# Fitting a nanobody to a plant EF-hand protein

The site on this target, an EF-hand domain-containing protein from flowering plants (Mesangiospermae), poses a mixed chemical problem. Its helices expose leucine, phenylalanine and tyrosine side chains among glutamates, while an adjoining loop carries aspartate and lysines. A binder has to cover the nonpolar surface without stripping water from charged groups and leaving them unpaired.

Target sequence: MIKVQSVFSTLERGRGFLSLEEVYEALIKLGFSLDSPAFYTVCESFDKSKKGMIQLDEFISLCIFVQSARNLFNSFDTSKQGRVTLDFNQFVYCTANCRI

Starting nanobody (VHH): QVQLVESGGGLVQAGGSLRLSCAASGFTSGIFLLRWYRQAPGKEREWVAAIYSSSSDAYYADSVKGRFTISRDNAKNTVYLQMNSLKPEDTAVYYCNVVGFPDGERPRSYWGQGTQVTVSA

Folding the sequences together gives this model.
């Protein structure tokens, strides 16, 4: 939480928001690397105004989601293959736990 | 090289209509977010409309809701702004803005050169 706020403050430079480019940079600094479809879907989901301008509260929520998703993925990827096979019920479990 | 080219601006009487186009080229990966901004003389550039490519939902500034419609043609990498019931206060240079992954590695934002819209009383 403190690290998330610190990274946000470093990049936003008094504007009160991050651009999507800056959100991407912030996620890299926090240890997340999302591909294009995942990154844009997450940004759109948390961007309340839909202007492509992510405020601090939205960024915090976004980071909590991505961290929860990674933790849940890792709980299924016990052999560290970077891929999991989920049936429908497992998929429902994962999405419900990430508060999608 | 990434390029954005706006067109469709011009002079129109109040109550009239214009359709702006913005053609994007030079992206190796898809475009994700397409926006229109405008800047009236002596004012800051303001957001007008946006559309995310992953969703067909469009979003508008309150001042243009119900009068303007943003749309896109992903096959042509082109975004449009249909402007109806134009008012003199809509007079501005209109800029398209695109966010995408041009090199496939990180997102970048690009601006067009702008197209003038003048609405006479």
């Amino acid at each position: 939480m403190i690290k998330v706020q610190s990274v946000f403050s470093t990049l936003e430079r008094g504007r009160g928001f991050l651009s999507l480019e800056e959100v991407y940079e912030a996620l890299i600094k926090l240890g997340f690397s999302l591909d294009s479809p995942a990154f844009y879907t997450v940004c759109e989901s948390f961007d309340k105004s839909k202007k492509g301008m992510i405020q601090l509260d939205e960024f915090i929520s976004l980071c909590i989601f991505v961290q929860s998703a990674r933790n849940l993925f890792n709980s299924f990827d016990t052999s560290k293959q970077g891929r999991v096979t989920l049936d429908f019920n497992q998929f429902v479990y994962c999405t419900a736990n990430c508060r999608i | 090289q990434v390029q954005l080219v706006e067109s469709g601006g011009g002079l129109v009487q109040a109550g009239g209509s214009l359709r702006l186009s913005c053609a994007a080229s030079g992206f190796t990966s898809g475009i994700f977010l397409l926006r229109w901004y405008r800047q009236a003389p002596g004012k800051e550039r303001e957001w007008v409309a946006a559309i995310y490519s992953s969703s067909s939902d469009a979003y508008y500034a309150d001042s243009v809701k119900g009068r303007f419609t943003i749309s896109r043609d992903n096959a042509k990498n082109t975004v449009y702004l249909q402007m109806n019931s134009l008012k003199p206060e809509d007079t501005a240079v209109y800029y398209c803005n695109v966010v995408g992954f041009p090199d496939g590695e990180r997102p970048r934002s690009y601006w067009g050169q702008g197209t003038q819209v003048t609405v006479s009383a």

All structures and binding effects here are computed, and experiments might show something different. Residues are numbered sequentially along each chain, without an antibody numbering scheme.

In the starting model, the binder's CDR1 loop meets target Leu20, Tyr40 and Lys51. CDR2 faces target Glu44, Asp47 and Lys50, and CDR3 lies across target Glu21, Tyr24, Ser36 and Phe39. Each candidate is compared with the working design, the best sequence so far.

## Y52E

Replacing CDR2 Tyr52 with glutamate is predicted to impair binding severely. The tyrosine lies against target Glu44 and Lys50 and hydrogen-bonds to Asp47, whereas the candidate cannot be placed reliably on the target. Losing the ring and bringing a negative charge near acidic residues are both plausible costs.

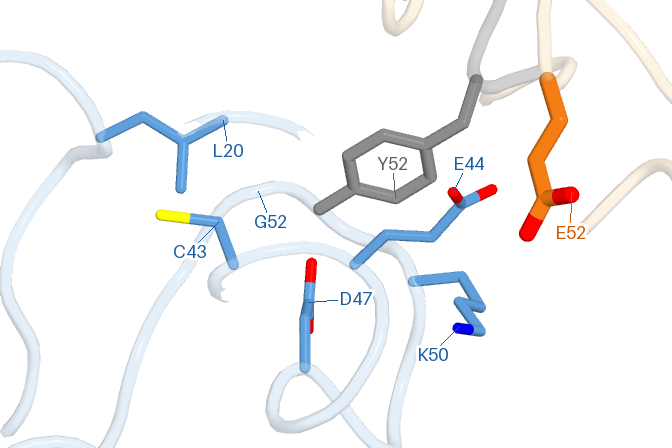
Y52E beside target Glu44, Asp47 and Lys50, with the old side chain gray, the new one orange and target residues blue. Here and below, any dashes link polar atoms that lie close in one sampled model; some don't hold up in repeat predictions, and the text doesn't count them.

## F32L

Leucine in place of CDR1 Phe32 is predicted to be harmless, though no improvement, so phenylalanine stays. Leucine keeps the contacts with target Leu20 and Tyr40 and adds Phe39, while binder Ser55 gains a hydrogen bond to target Glu44. This nonpolar patch apparently does not require an aromatic partner.

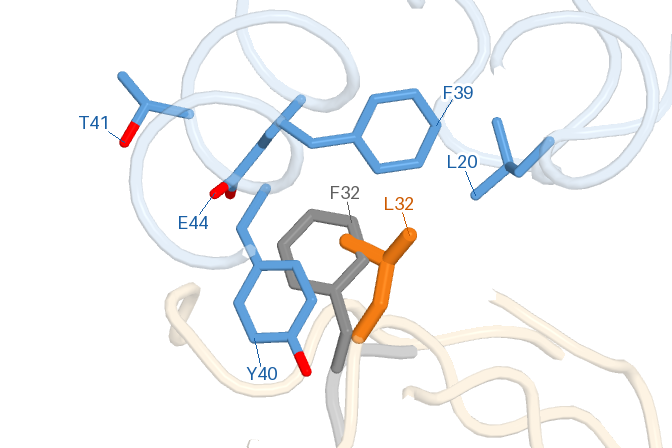
F32L with target Leu20, Phe39 and Tyr40.

## V99I

With isoleucine for CDR3 Val99, the candidate comes out behind in the prediction. Valine only grazes target Leu20, yet adding a methylene leaves the model without a dependable binding arrangement. Space may be limited here, although so faint a contact does not explain the result.

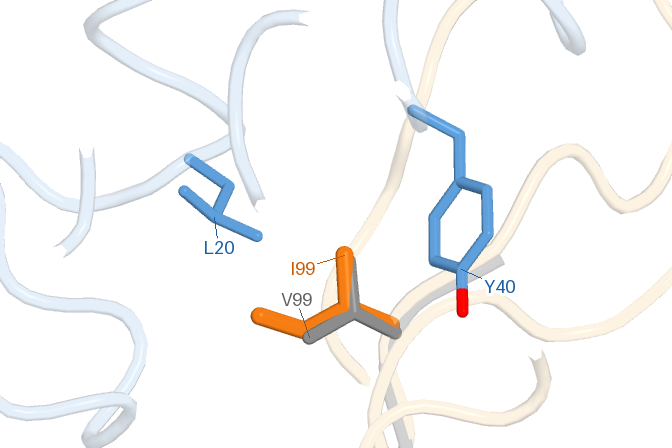
V99I near target Leu20 and Tyr40.

## E105P

Changing CDR3 Glu105 to proline is predicted to improve binding, and this candidate becomes the working design. A backbone hydrogen bond to target Tyr24 gives way to proline resting against target Asp35.

Nearby, the backbone of binder Gly104 gains a hydrogen bond to target Ser36, and binder Arg106 forms a salt bridge with target Glu25. Binder Phe32 also reaches target Cys43, while binder Phe101 leaves Tyr24. Proline restricts backbone rotation, so it may favor a loop shape that positions its neighbors well.

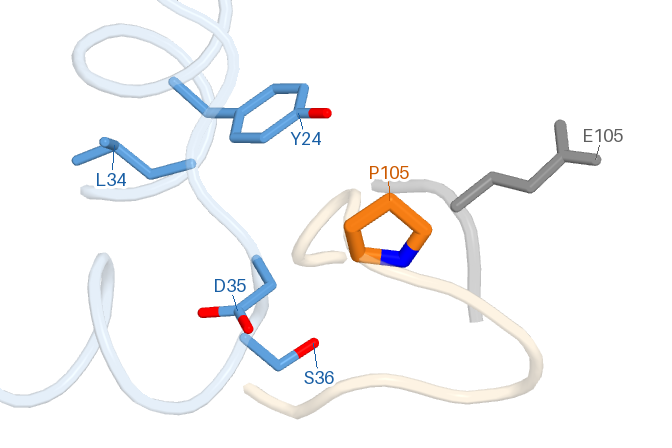
E105P alongside target Tyr24, Asp35 and Ser36.

## F32V

Shortening binder Phe32 to valine has a negative predicted effect. In the working design the ring touches target Leu20, Phe39, Tyr40 and Cys43, of which valine keeps only Tyr40. Binder Ser53 and Ser54 also lose hydrogen bonds to that tyrosine. New contacts elsewhere, including binder Tyr52 against Leu20 and Cys43, do not appear to compensate. Valine is probably too short to span the patch.

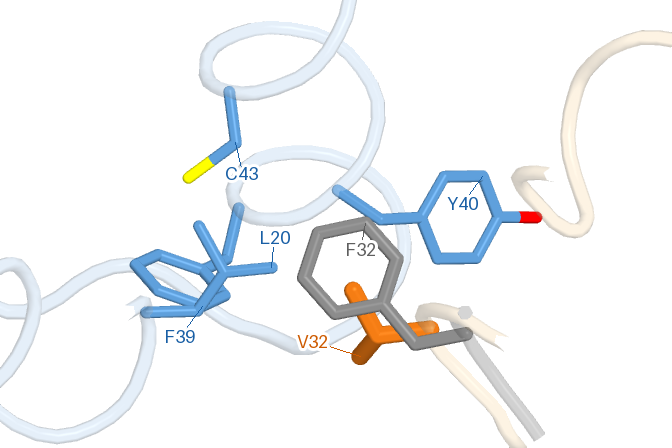
F32V among target Leu20, Phe39, Tyr40 and Cys43.

## R35N

Asparagine at CDR1 position 35 is expected to reduce affinity sharply. The original arginine hydrogen-bonds to the backbone of target Lys51, a residue that asparagine hardly reaches. The bond from binder Ser53 to target Tyr40 also disappears. Asparagine can donate hydrogen bonds, but it seems to lack the length to do so here.

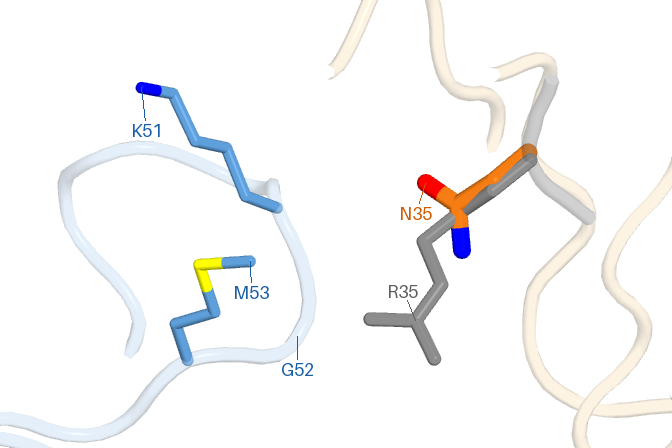
R35N beside target Lys51, Gly52 and Met53.

## F101V

Exchanging CDR3 Phe101 for valine is predicted to be harmful. The ring sits against target Ser36 and Phe39, while valine makes no lasting contact with the target. Binder Gly104 and Pro105 lose their hold on target Ser36 and Asp35, and framework Tyr37 separates from target Met53. The ring may both cover target surface and brace the rest of CDR3.

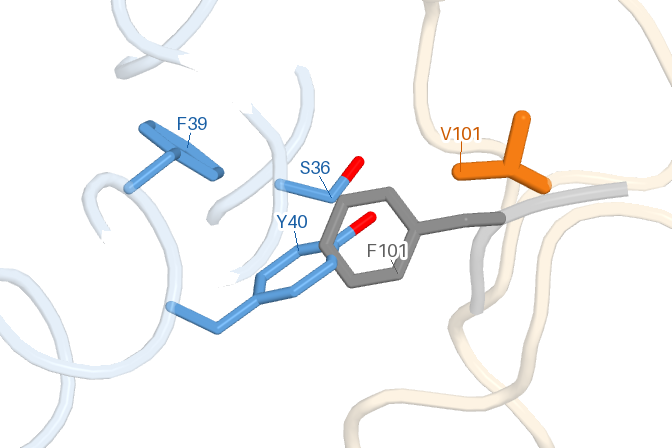
F101V with target Ser36, Phe39 and Tyr40.

## R35L

The candidate with leucine for binder Arg35 comes out behind in the prediction. Leucine leans on target Lys51, but its side chain cannot replace the hydrogen bond to that backbone. Binder Leu33, Tyr37 and Ser53 lose contacts as well. The retained nonpolar contact may be why the setback is smaller than with asparagine.

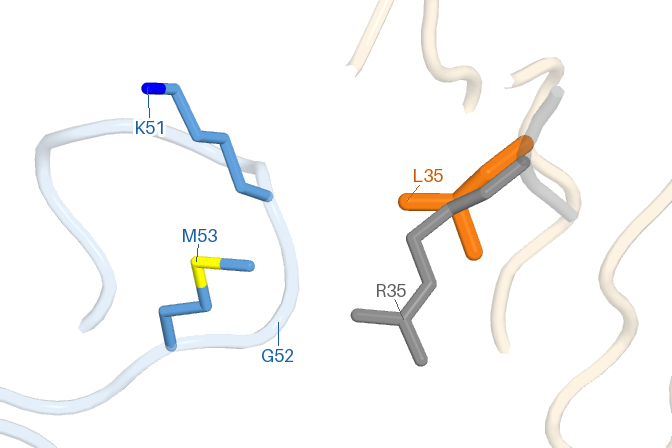
R35L near target Lys51, Gly52 and Met53.

## Y52N

For asparagine in place of binder Tyr52, the predicted effect is strongly negative. Tyrosine now lies against target Tyr40, Glu44, Asp47 and Lys50, still hydrogen-bonded to Asp47, and no trustworthy complex emerges for the candidate. Because asparagine is neutral, charge repulsion cannot be the whole explanation for this position's sensitivity.

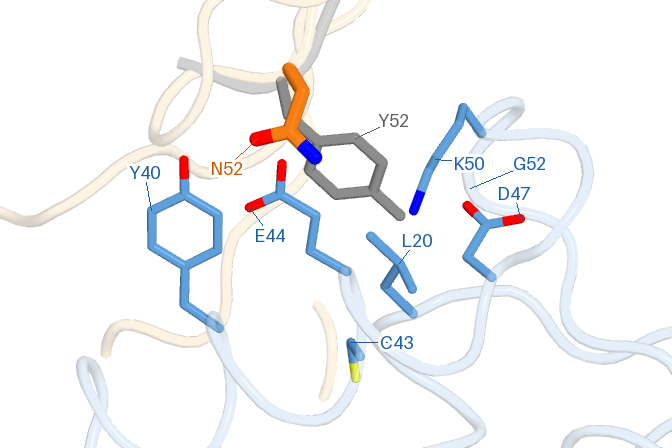
Y52N laid onto the earlier design's pose, with target Tyr40, Glu44, Asp47 and Lys50.

## S109Y

Enlarging CDR3 Ser109 to tyrosine is predicted to impair binding greatly. Serine sits against target Glu21 and hydrogen-bonds to it through the binder backbone. With tyrosine, the binder's placement becomes uncertain. A backbone bond requires close approach, which a bulky ring could obstruct.

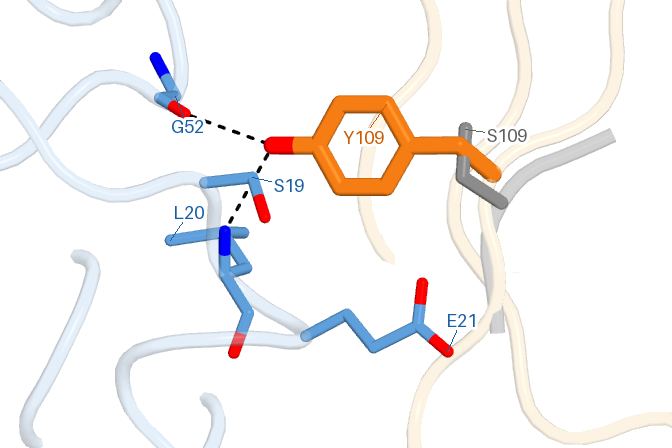
S109Y beside target Ser19, Leu20 and Glu21.

## V99L

Leucine for binder Val99 is expected to reduce affinity. It keeps valine's contact with target Leu20 and extends to Glu21. However, binder Leu33 loses Leu20, and binder Tyr37 and Pro105 lose target Met53 and Asp35, respectively. Together with the isoleucine result, this suggests that extra bulk here disturbs the surrounding fit.

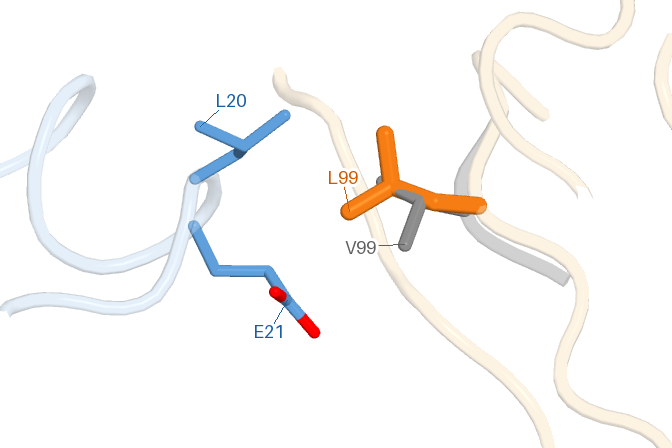
V99L with target Leu20 and Glu21.

## P105G

Turning binder Pro105 into glycine is predicted to be harmful. The contact with target Asp35 goes, and the backbone hydrogen bond to target Tyr24 seen with glutamate returns. Binder Phe32, Tyr37 and Ser53 also lose contacts. Glycine is uncharged too, so proline's advantage probably involves its constrained ring and goes beyond removing an acid.

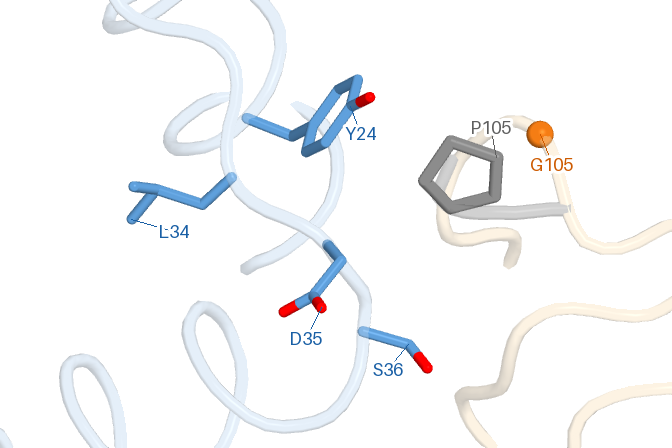
P105G near target Tyr24, Asp35 and Ser36.

## Y52F

With phenylalanine replacing binder Tyr52, the candidate comes out far behind in the prediction. The substitution removes only the hydroxyl, the side chain's means of hydrogen-bonding to target Asp47, yet the model finds no convincing bound arrangement. A ring alone appears insufficient among these charged residues.

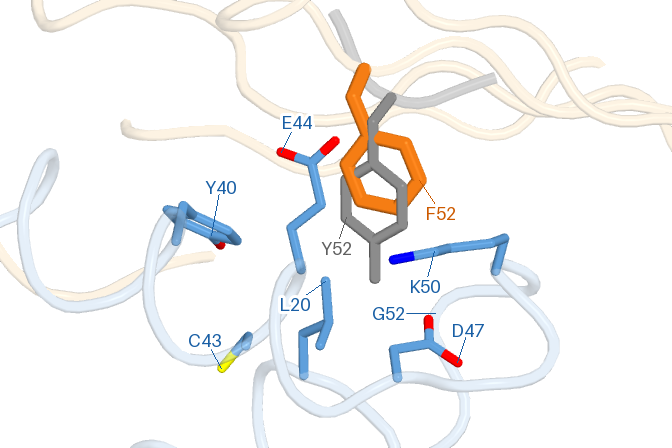
Y52F among target Tyr40, Glu44, Asp47 and Lys50.

## P105R

Arginine in place of binder Pro105 has a negative predicted effect. Like glycine, it trades the contact with target Asp35 for a backbone bond to Tyr24. Binder Phe101 regains Tyr24, but binder Gly104 loses its bond to target Ser36 and Ser109 fits less closely against target Glu21. This partial return to the starting contacts again points to loop shape over charge.

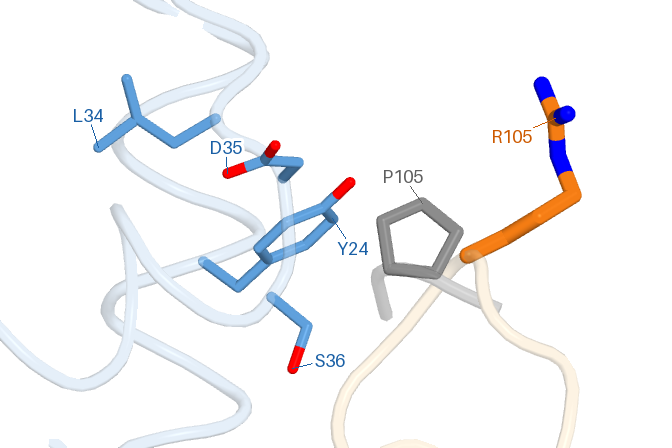
P105R alongside target Tyr24, Asp35 and Ser36.

## Y52W

Tryptophan for binder Tyr52 is neutral in the prediction, and tyrosine is retained. The indole keeps target Glu44 and Lys50, reaches Leu20, Cys43 and Gly52, and hydrogen-bonds to the Lys50 backbone instead of Asp47.

Binder Ser55 gains a bond to Glu44, but binder Ser53 and Ser54 lose theirs to target Tyr40, and binder Asp57 comes close to the like-charged Glu44. Tryptophan and tyrosine both combine an aromatic ring with a hydrogen-bond donor, which may be what this position needs.

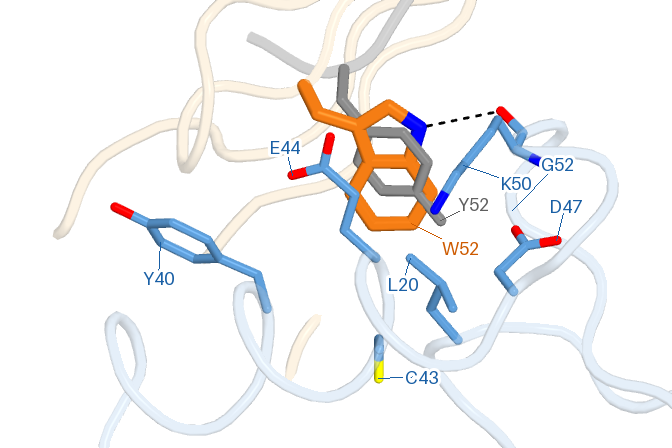
Y52W with target Leu20, Cys43, Glu44, Asp47 and Lys50.

## Y52V

Substituting valine for binder Tyr52 is predicted to be very harmful. The candidate has no well-defined position on the target, so its contacts cannot be read. Valine offers neither a broad face for target Tyr40, Glu44 and Lys50 nor a side-chain donor for Asp47, consistent with a need for both.

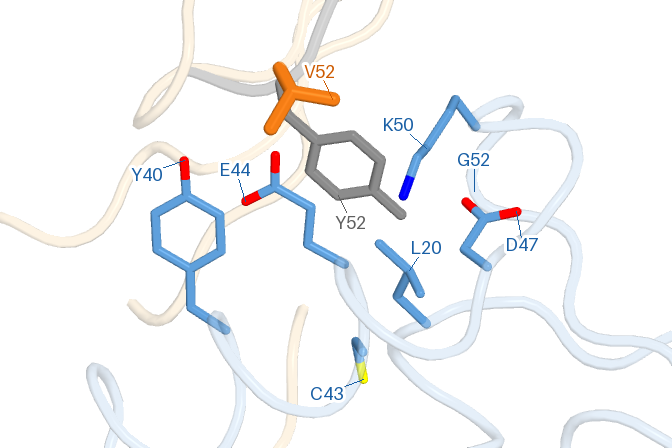
Y52V laid onto the earlier design's pose, near target Tyr40, Glu44, Asp47 and Lys50.

## R106M

Methionine at CDR3 position 106 is predicted to impair binding. It lies along target Tyr24 as arginine does, but cannot form the salt bridge with Glu25. Binder Phe32, Pro105 and Ser109 also give up contacts. Since the Tyr24 contact survives, arginine's charged tip is the likely missing ingredient.

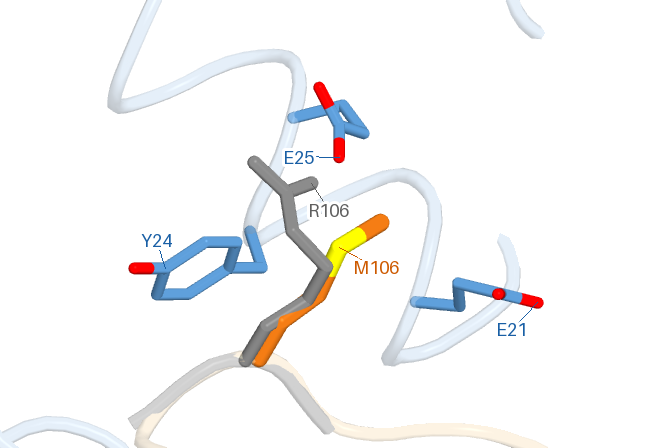
R106M beside target Glu21, Tyr24 and Glu25.

## F32I

Isoleucine for binder Phe32 is expected to enhance affinity, and it joins E105P in the working design. It keeps target Leu20, Phe39 and Tyr40 but not Cys43. Hydrogen bonds from binder Ser53 to target Tyr40 and binder Ser54 to target Glu44 are lost, as is the contact of binder Pro105 with target Asp35.

These contacts do not explain the gain. Isoleucine's shape may suit the patch, with more reach than valine. Leucine touches the same residues without benefit, although that comparison predates E105P.

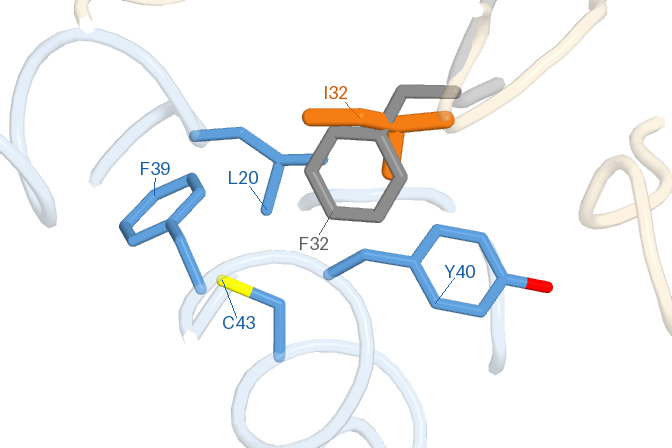
F32I among target Leu20, Phe39, Tyr40 and Cys43.

## S54G

Reducing CDR2 Ser54 to glycine is predicted to be helpful, and the substitution is carried forward. Serine's side-chain hydrogen bond and close contact with target Tyr40 vanish, while the backbone bond to that residue remains. No new contact accounts for the improvement. Glycine may let the loop adopt a less strained conformation.

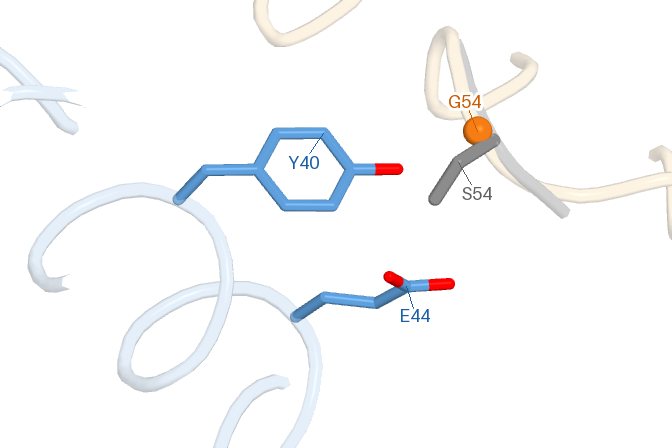
S54G near target Tyr40 and Glu44.

## The resulting design

The best design overall combines E105P, F32I and S54G. It comes out far ahead of the starting nanobody in the prediction, and its interface is modelled with confidence.

Final sequence: QVQLVESGGGLVQAGGSLRLSCAASGFTSGIILLRWYRQAPGKEREWVAAIYSGSSDAYYADSVKGRFTISRDNAKNTVYLQMNSLKPEDTAVYYCNVVGFPDGPRPRSYWGQGTQVTVSA

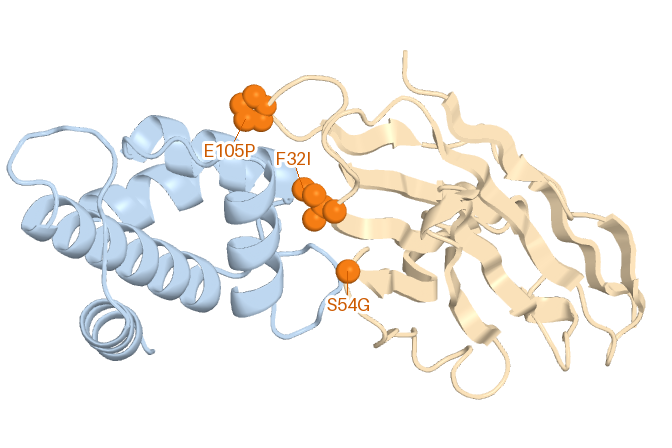
The whole final complex, with the target pale blue, the binder pale orange and the side chains changed by F32I, S54G and E105P as orange spheres.

## What this target wants from a binder

Over target Leu20, Phe39 and Tyr40, the predictions favor nonpolar side chains of well-matched size. Binder position 32 does best with isoleucine, position 101 prefers phenylalanine to valine, and position 99 prefers valine to its larger relatives. Binder Leu33 and Pro107 add to this cover, though neither is varied.

Around the target's charged loop, the predictions favor long or broad side chains that also donate hydrogen bonds. Binder position 52 needs tyrosine or tryptophan, and Arg35 supplies the reach to the backbone of target Lys51. Binder Trp47 and Tyr59, also unvaried, lie against the loop's lysines.

Elsewhere, the models favor proline at binder position 105, arginine at 106 to pair with target Glu25, and small residues where the binder backbone bonds to the target: Gly54 at Tyr40 and Ser109 at Glu21. They disfavor removing either the ring or the donor at 52, shortening Arg35, neutralizing Arg106, shrinking 32 or 101 to valine, and adding bulk at 99 or 109. Extra contacts alone are a poor guide, since predicted binding can improve even as some are given up.